Biochemist: The target is photosystem reaction center subunit H from Sphingomonadaceae, possibly just one domain of it: MSDTAAQTPTQLLVQSNISGTMKVESRDGDNVGSVHAFMVHKGTGRVTHAVLSLGGFLGMGKSFYPLPFSLLQFDAVRDLYVVTIDKRVLEGGPSWANNAPVFDQAYADRVASYYGSSSEDLVVG

The starting binder is a nanobody, numbered sequentially along its chain: QVQLVESGGGLVQTGGSLRLSCAASGRISSISNMGWFRQAPGKEREFVSSINWRDGFTFYANSVKGRFTISRDNAKNTVYLQMNSLKAEDTAVYYCAALRLYRVGGRLVGGEFYWGQGTQVTVSS

Modelled complex:
């Protein structure tokens, strides 16, 4: 009997595509960057993570930082997001520049490890 | 309140090695990650490396991958940064950083770093 199902978990998250610019500011109003994508749990339909794009100029030198969605607050009046952590905190966590990782359970666990969150927080929205 | 005390900085030749230490004291139970940032004259503080306090996952800036190794000793509440193959561009003040995360009703709502006083690393040719 194979136990493949127990060791080869289904990829639970899909990455949204975002049209247009979704600005992200700090609570102090400083520019942090923009939302590159949301990660959506396939079973619940809930957004679990945002992927922020920071740094760079005209698309050069950008890095991408996943974070738990609970750290973003949408401001409908200004049509932007406010991130509730210091930009330095983002810079110390998981990121990529050119090649996006497969956002599987192991990667989600690394993100959860950094932010002190449970992997089961994937359904918290 | 968390106190962070760095040590191990100094003057070293290009290609040399140094080991930085950072001892944490105070209310350290709220710290999820510890690591290092650095700041060269006239530049912004930039991320170097961090390690999760509980599970030991490590994170590195691209500029130091393969040359720097972060590790921890939980019994001593201390994090270490082994810096090998040092280059002139590694010259900076290195700040120990400890990540504190904020939760309301179990939901992660914010986070910030506590900072040490810094230790100077100078790499000369």

Where does it sit?

Structural biologist: On the target's helical stretches around Arg88 to Gly92 and Asp109 to Tyr115, and on nearby loops that include Leu71, Ile85 and Ser117. All structures and binding effects here are computed, not measured. Each mutant is compared with the baseline, the best design so far.

Biochemist: What happens with F57D? The binder's Phe57, in CDR2, rests against target Ser113.

Structural biologist: It is predicted to be strongly deleterious, and no reliable complex emerges. Aspartate probably offers too little packing surface, and brings a charge near the target's Asp109.

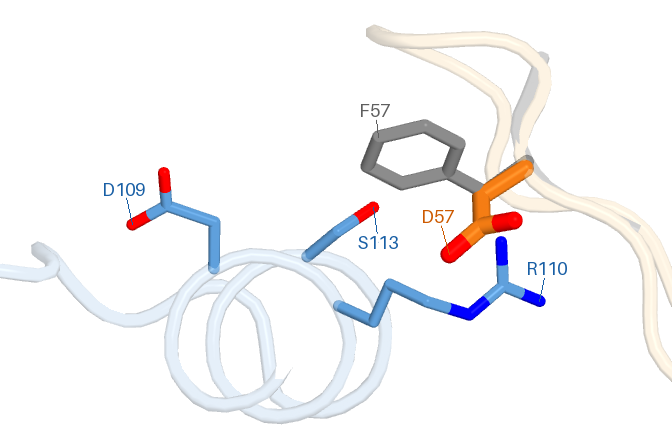
F57D laid onto the baseline pose near Asp109, Arg110 and Ser113, with the old side chain gray, the new one orange and target residues blue. Each close-up shows one of several predicted models, with close polar atoms joined by dashes; only those that persist from model to model count as bonds in the text.

Biochemist: Nearby, the binder's Asp55 hydrogen-bonds to that same serine. What about D55T?

Structural biologist: Again the prediction is strongly deleterious, with no dependable binding mode. Threonine's hydroxyl may be a poor substitute for the carboxylate as an acceptor.

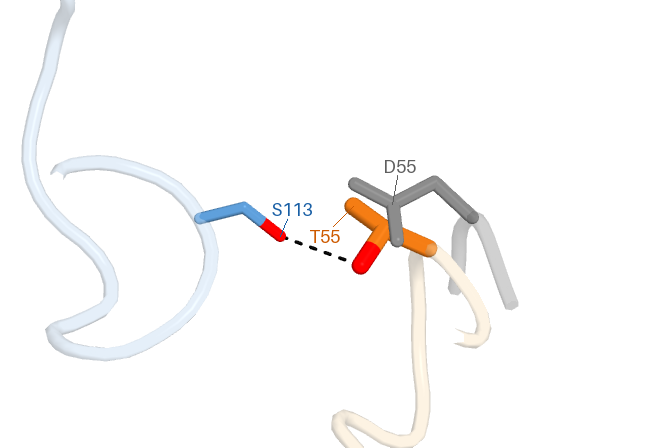
D55T beside target Ser113.

Biochemist: Ser50 in CDR2 only grazes target Gly92 and Tyr114. How does S50E fare?

Structural biologist: That swap is predicted to be highly deleterious, leaving the nanobody's placement uncertain. Glutamate would probably bury a charge in a tight space.

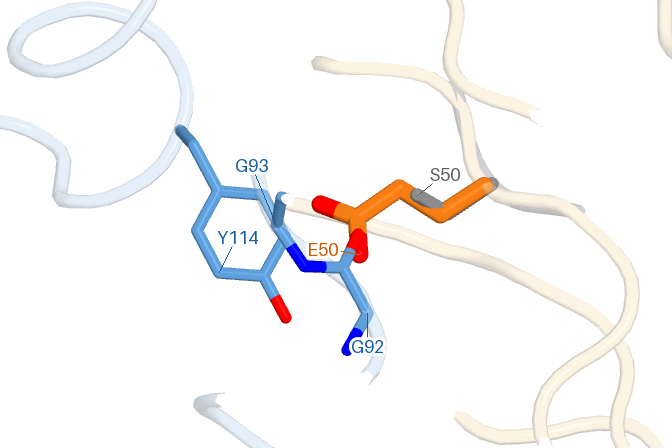
S50E overlaid on the baseline pose, with target Gly92, Gly93 and Tyr114.

Biochemist: And S50Y, an uncharged ring in place of that lightly touching serine?

Structural biologist: It too is predicted to be strongly deleterious, with no convincing pose. Both replacements are larger than serine, so lack of room is the simplest inference.

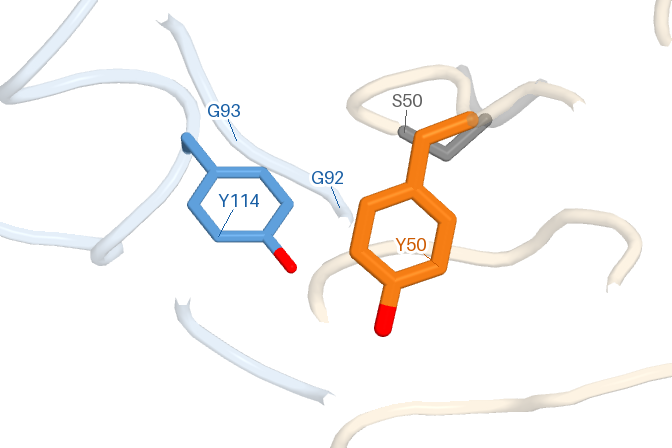
S50Y overlaid on the baseline pose, with target Gly92, Gly93 and Tyr114.

Biochemist: F59Y adds a hydroxyl to a CDR2 ring lying against target Gly93, Pro94 and Tyr114.

Structural biologist: The predicted effect is severely deleterious, and the complex cannot be modelled with confidence. The ring's tip may have neither space nor a partner for a polar group.

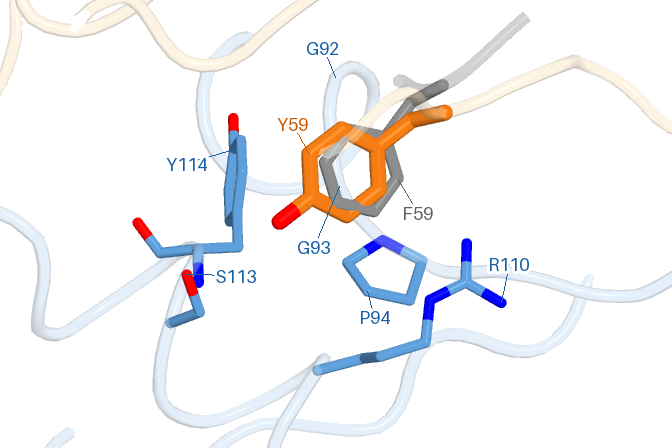
F59Y among target Gly92, Gly93, Pro94, Arg110, Ser113 and Tyr114.

Biochemist: In CDR3, Leu101 leans on target Tyr115. What does L101M do?

Structural biologist: It is predicted to be beneficial and becomes the baseline. Methionine keeps Tyr115 and also reaches target Leu71, plausibly because it is longer and more flexible. The binder's Asn33 and Phe59 gain contacts with target Ser113, while its Phe47 loses target Glu91.

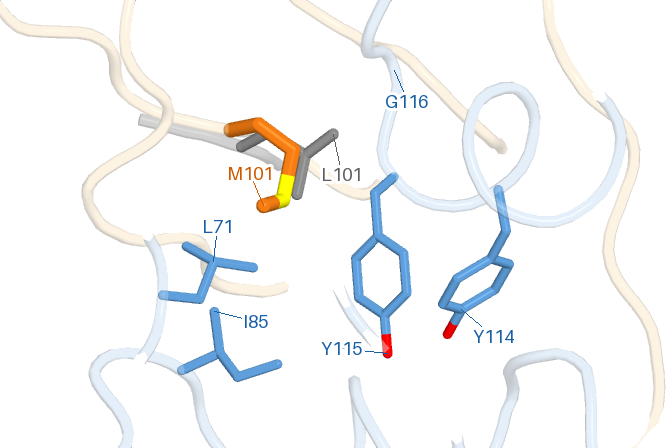
L101M with target Leu71, Ile85, Tyr114, Tyr115 and Gly116.

Biochemist: The backbone of Thr58 in CDR2 hydrogen-bonds to target Arg110. What of T58L?

Structural biologist: The prediction is neutral, so threonine stays. Leucine makes no consistent target contact, and the new Asn33 and Phe59 contacts disappear. The binder's Ser32 gains a bond to the backbone of target Tyr114, which may compensate.

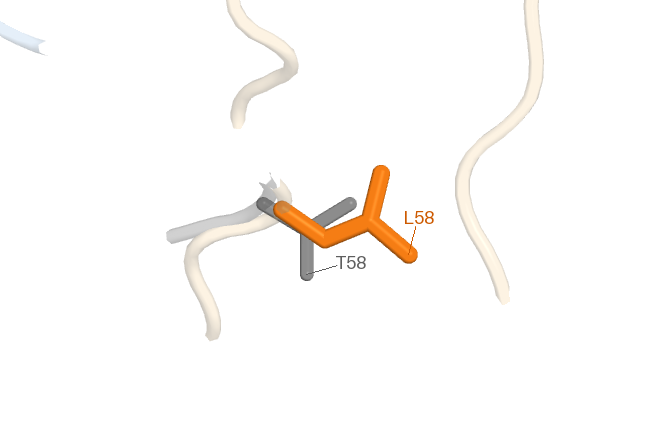
T58L, with no target residue close enough to be drawn.

Biochemist: The binder's Phe113, in CDR3, now packs against target Val89. Does F113W change anything?

Structural biologist: It is predicted to be neutral and is not kept. Tryptophan retains Val89, packs against target Arg88 and hydrogen-bonds to its backbone. The binder's Phe47 and Trp115 gain packing too, but Asn33, Thr58 and Phe59 each lose a contact, so the changes may cancel.

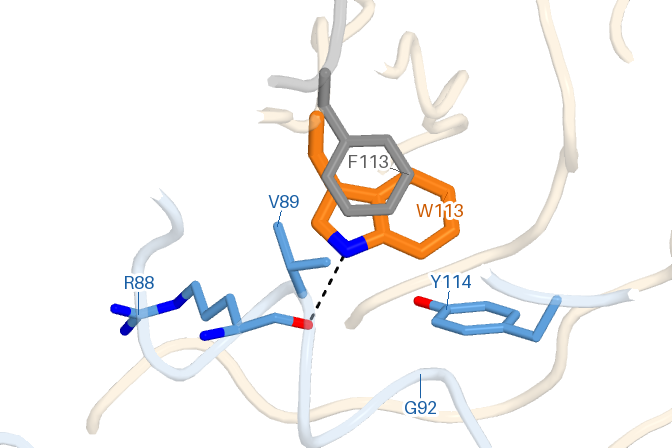
F113W with target Arg88, Val89, Gly92 and Tyr114.

Biochemist: What about R103F? That CDR3 arginine hydrogen-bonds to the backbone of target Gly116.

Structural biologist: Neutral again, by prediction, and the baseline stands. Phenylalanine finds no lasting partner, while the binder's Trp115 gains packing on target Arg88. The arginine's bond appears dispensable.

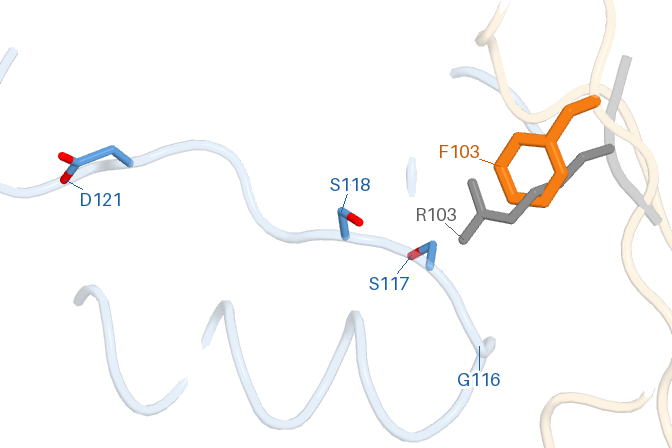
R103F near target Gly116, Ser117, Ser118 and Asp121.

Biochemist: Gly111 in CDR3 brushes target Thr84, Ile85, Asp86 and Val89. What does G111R bring?

Structural biologist: A deleterious effect is predicted. The nanobody docks differently, with the arginine bonding to the backbone of target Ala76. The original close approach probably cannot accommodate such a large side chain.

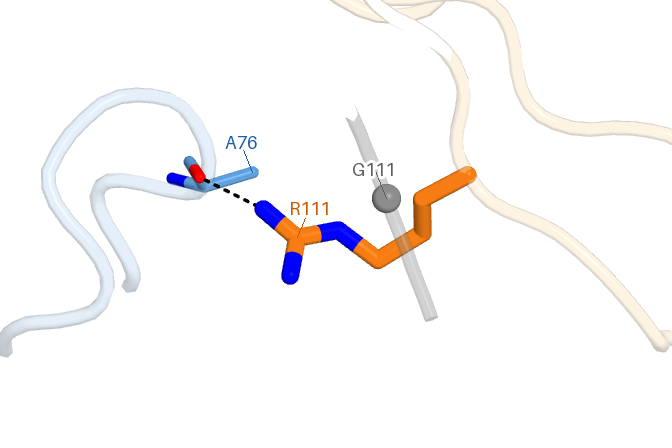
G111R near target Ala76, with the old binder laid onto the new pose.

Biochemist: M101R puts a charge where the binder's methionine touches target Leu71 and Tyr115.

Structural biologist: This is predicted to be beneficial, and it is carried forward. Arginine hydrogen-bonds to the target's Tyr115 backbone and to Ser117, and packs against Gly116. The binder's Arg103 and Leu108 each lose a hydrogen bond. As with methionine, reach seems useful, and a polar tip suits the acceptors along this target loop.

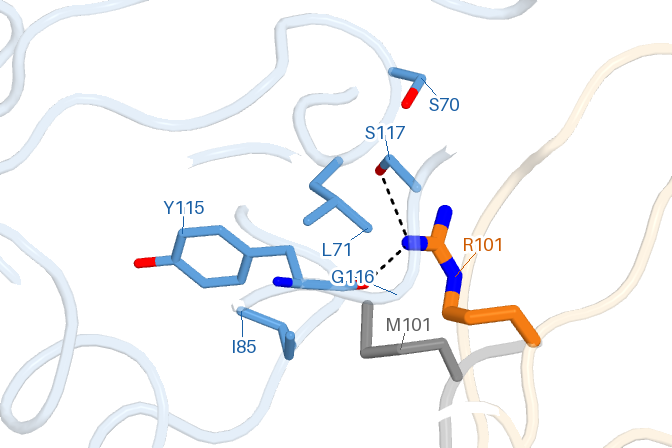
M101R with target Ser70, Leu71, Ile85, Tyr115, Gly116 and Ser117.

Biochemist: Ser32 in CDR1 just skims target Gly116. How about S32Y?

Structural biologist: That mutant is predicted to be deleterious. Tyrosine packs against Gly116, but the binder's Arg101 stops doing so. The two may compete for the same surface.

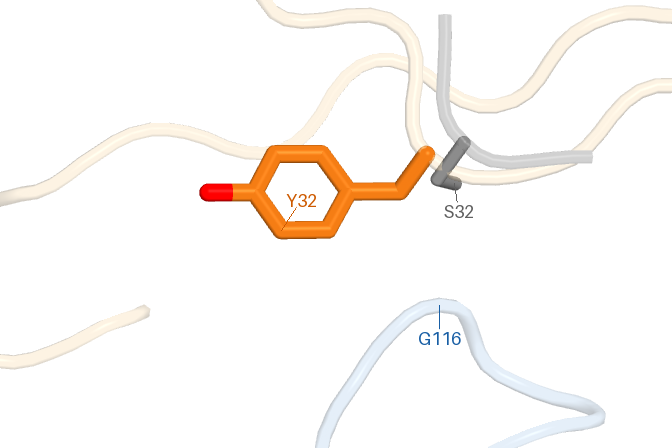
S32Y beside target Gly116.

Biochemist: The binder's Phe57 now lies against both Arg110 and Ser113 of the target. What does F57Y do?

Structural biologist: It comes out neutral in the predictions, so phenylalanine stays. Tyrosine keeps both contacts, and its hydroxyl seems to add nothing.

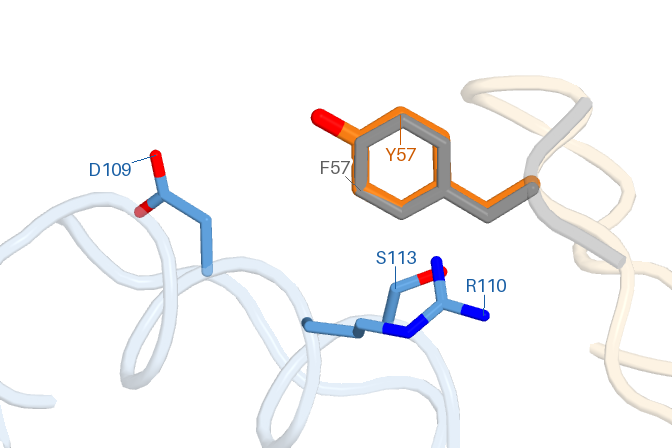
F57Y with target Asp109, Arg110 and Ser113.

Biochemist: And F57L, which takes the ring away from those two residues?

Structural biologist: Also predicted to be neutral, and not adopted. Leucine touches Ser113 but not Arg110, while the binder's Leu99 gains target Ile85. Taken with aspartate and tyrosine, this suggests the position needs hydrophobic bulk, though not necessarily a ring.

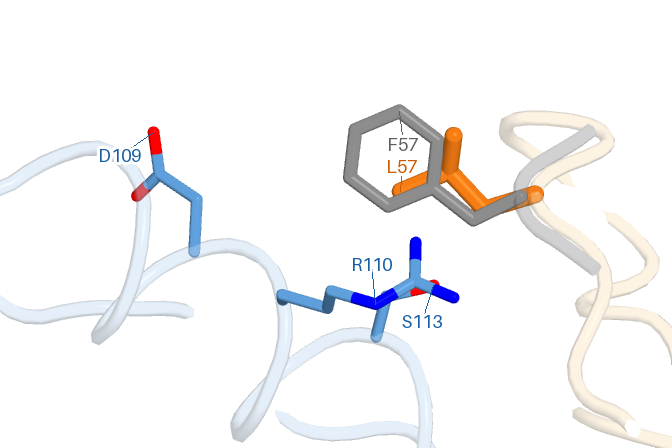
F57L with target Asp109, Arg110 and Ser113.

Biochemist: Leu99 in CDR3 makes only slight contact with target Tyr115 in this baseline. What about L99E?

Structural biologist: The swap is predicted to be strongly deleterious, with no trustworthy pose. That slight contact hardly explains it, but a carboxylate may be costly to bury near target Ile85 and Tyr115.

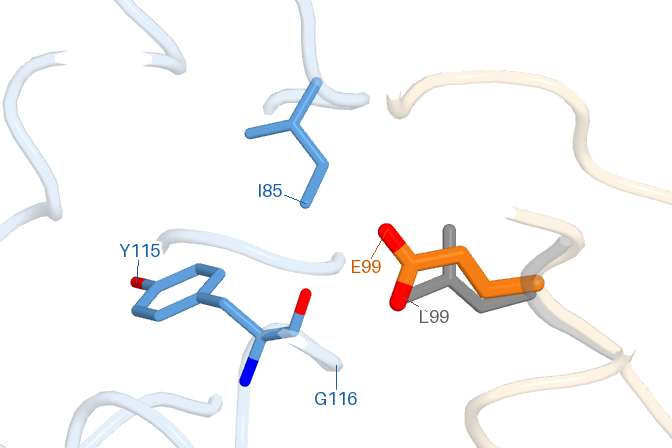
L99E laid onto the baseline pose, with target Ile85, Tyr115 and Gly116.

Biochemist: Asn52 in CDR2 packs against target Ser113 and bonds to both its backbone and its side chain. And N52H?

Structural biologist: The predictions make it deleterious. Histidine packs against target Ser113 and Gly116, and the binder's Leu99 gains Ile85, but both hydrogen bonds go. Packing apparently cannot replace the amide's fit.

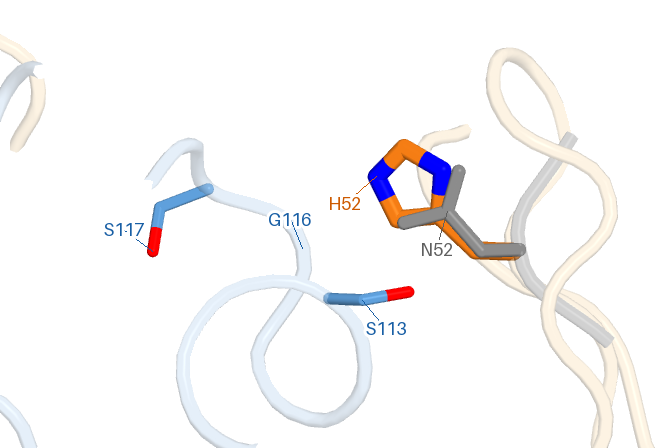
N52H with target Ser113, Gly116 and Ser117.

Biochemist: What about F113V, shrinking the binder's ring that rests on target Val89?

Structural biologist: It is predicted to be beneficial and becomes the baseline. Valine only grazes target Asp86 and Val89, and the binder's Arg103 loses a salt bridge to target Asp121, so the contacts don't explain the gain. Since tryptophan brought no predicted advantage, bulk seems unnecessary here.

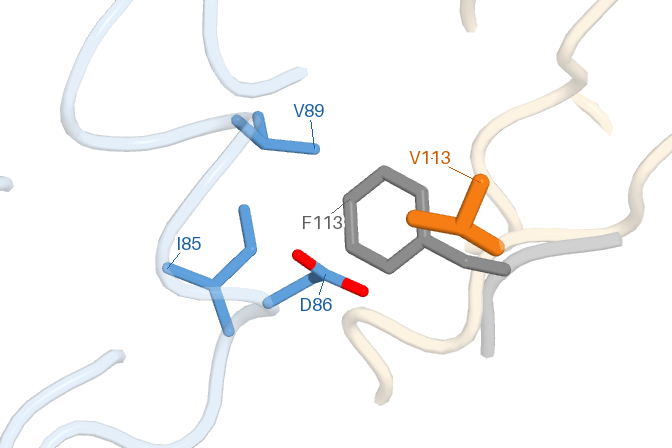
F113V with target Ile85, Asp86 and Val89.

Biochemist: Which design is best overall?

Structural biologist: The one carrying L101R/F113V, with the arginine reached by way of methionine. It is predicted to be far better than the start, with a confidently modelled interface: QVQLVESGGGLVQTGGSLRLSCAASGRISSISNMGWFRQAPGKEREFVSSINWRDGFTFYANSVKGRFTISRDNAKNTVYLQMNSLKAEDTAVYYCAALRRYRVGGRLVGGEVYWGQGTQVTVSS

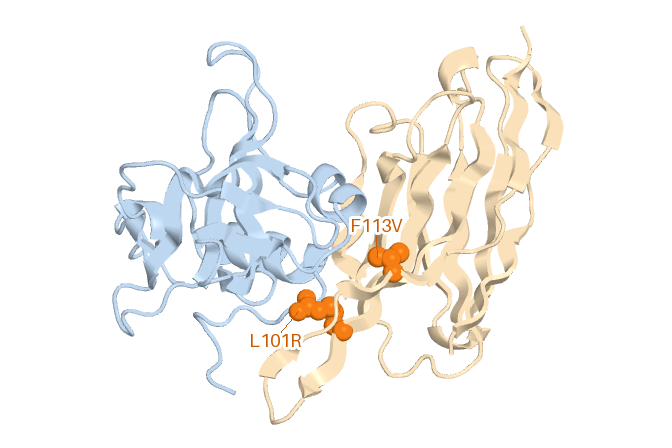
The whole final complex, with the target pale blue, the binder pale orange and the side chains that differ from the start as orange spheres.

Biochemist: So what does this target want from a binder?

Structural biologist: The predictions favor hydrogen bonds along the target's Ser113 to Ser117, supplied by the binder's Asn33, Asn52, Asp55 and a long, polar-tipped Arg101. They favor hydrophobic packing alongside: phenylalanine at binder position 59, a ring or leucine at 57, and leucine at 99. The framework's Phe37, Phe47 and Trp115 cover the target's Arg88 to Gly92, though no swap tests them.

Small residues are favored at binder positions 32, 50 and 111, and valine over a ring at 113, while 58 and 103 tolerate the swaps tried. The things to avoid are acidic side chains at 50, 57 or 99, a hydroxyl on the ring at 59, and swaps that give up the side-chain hydrogen bonds to target Ser113.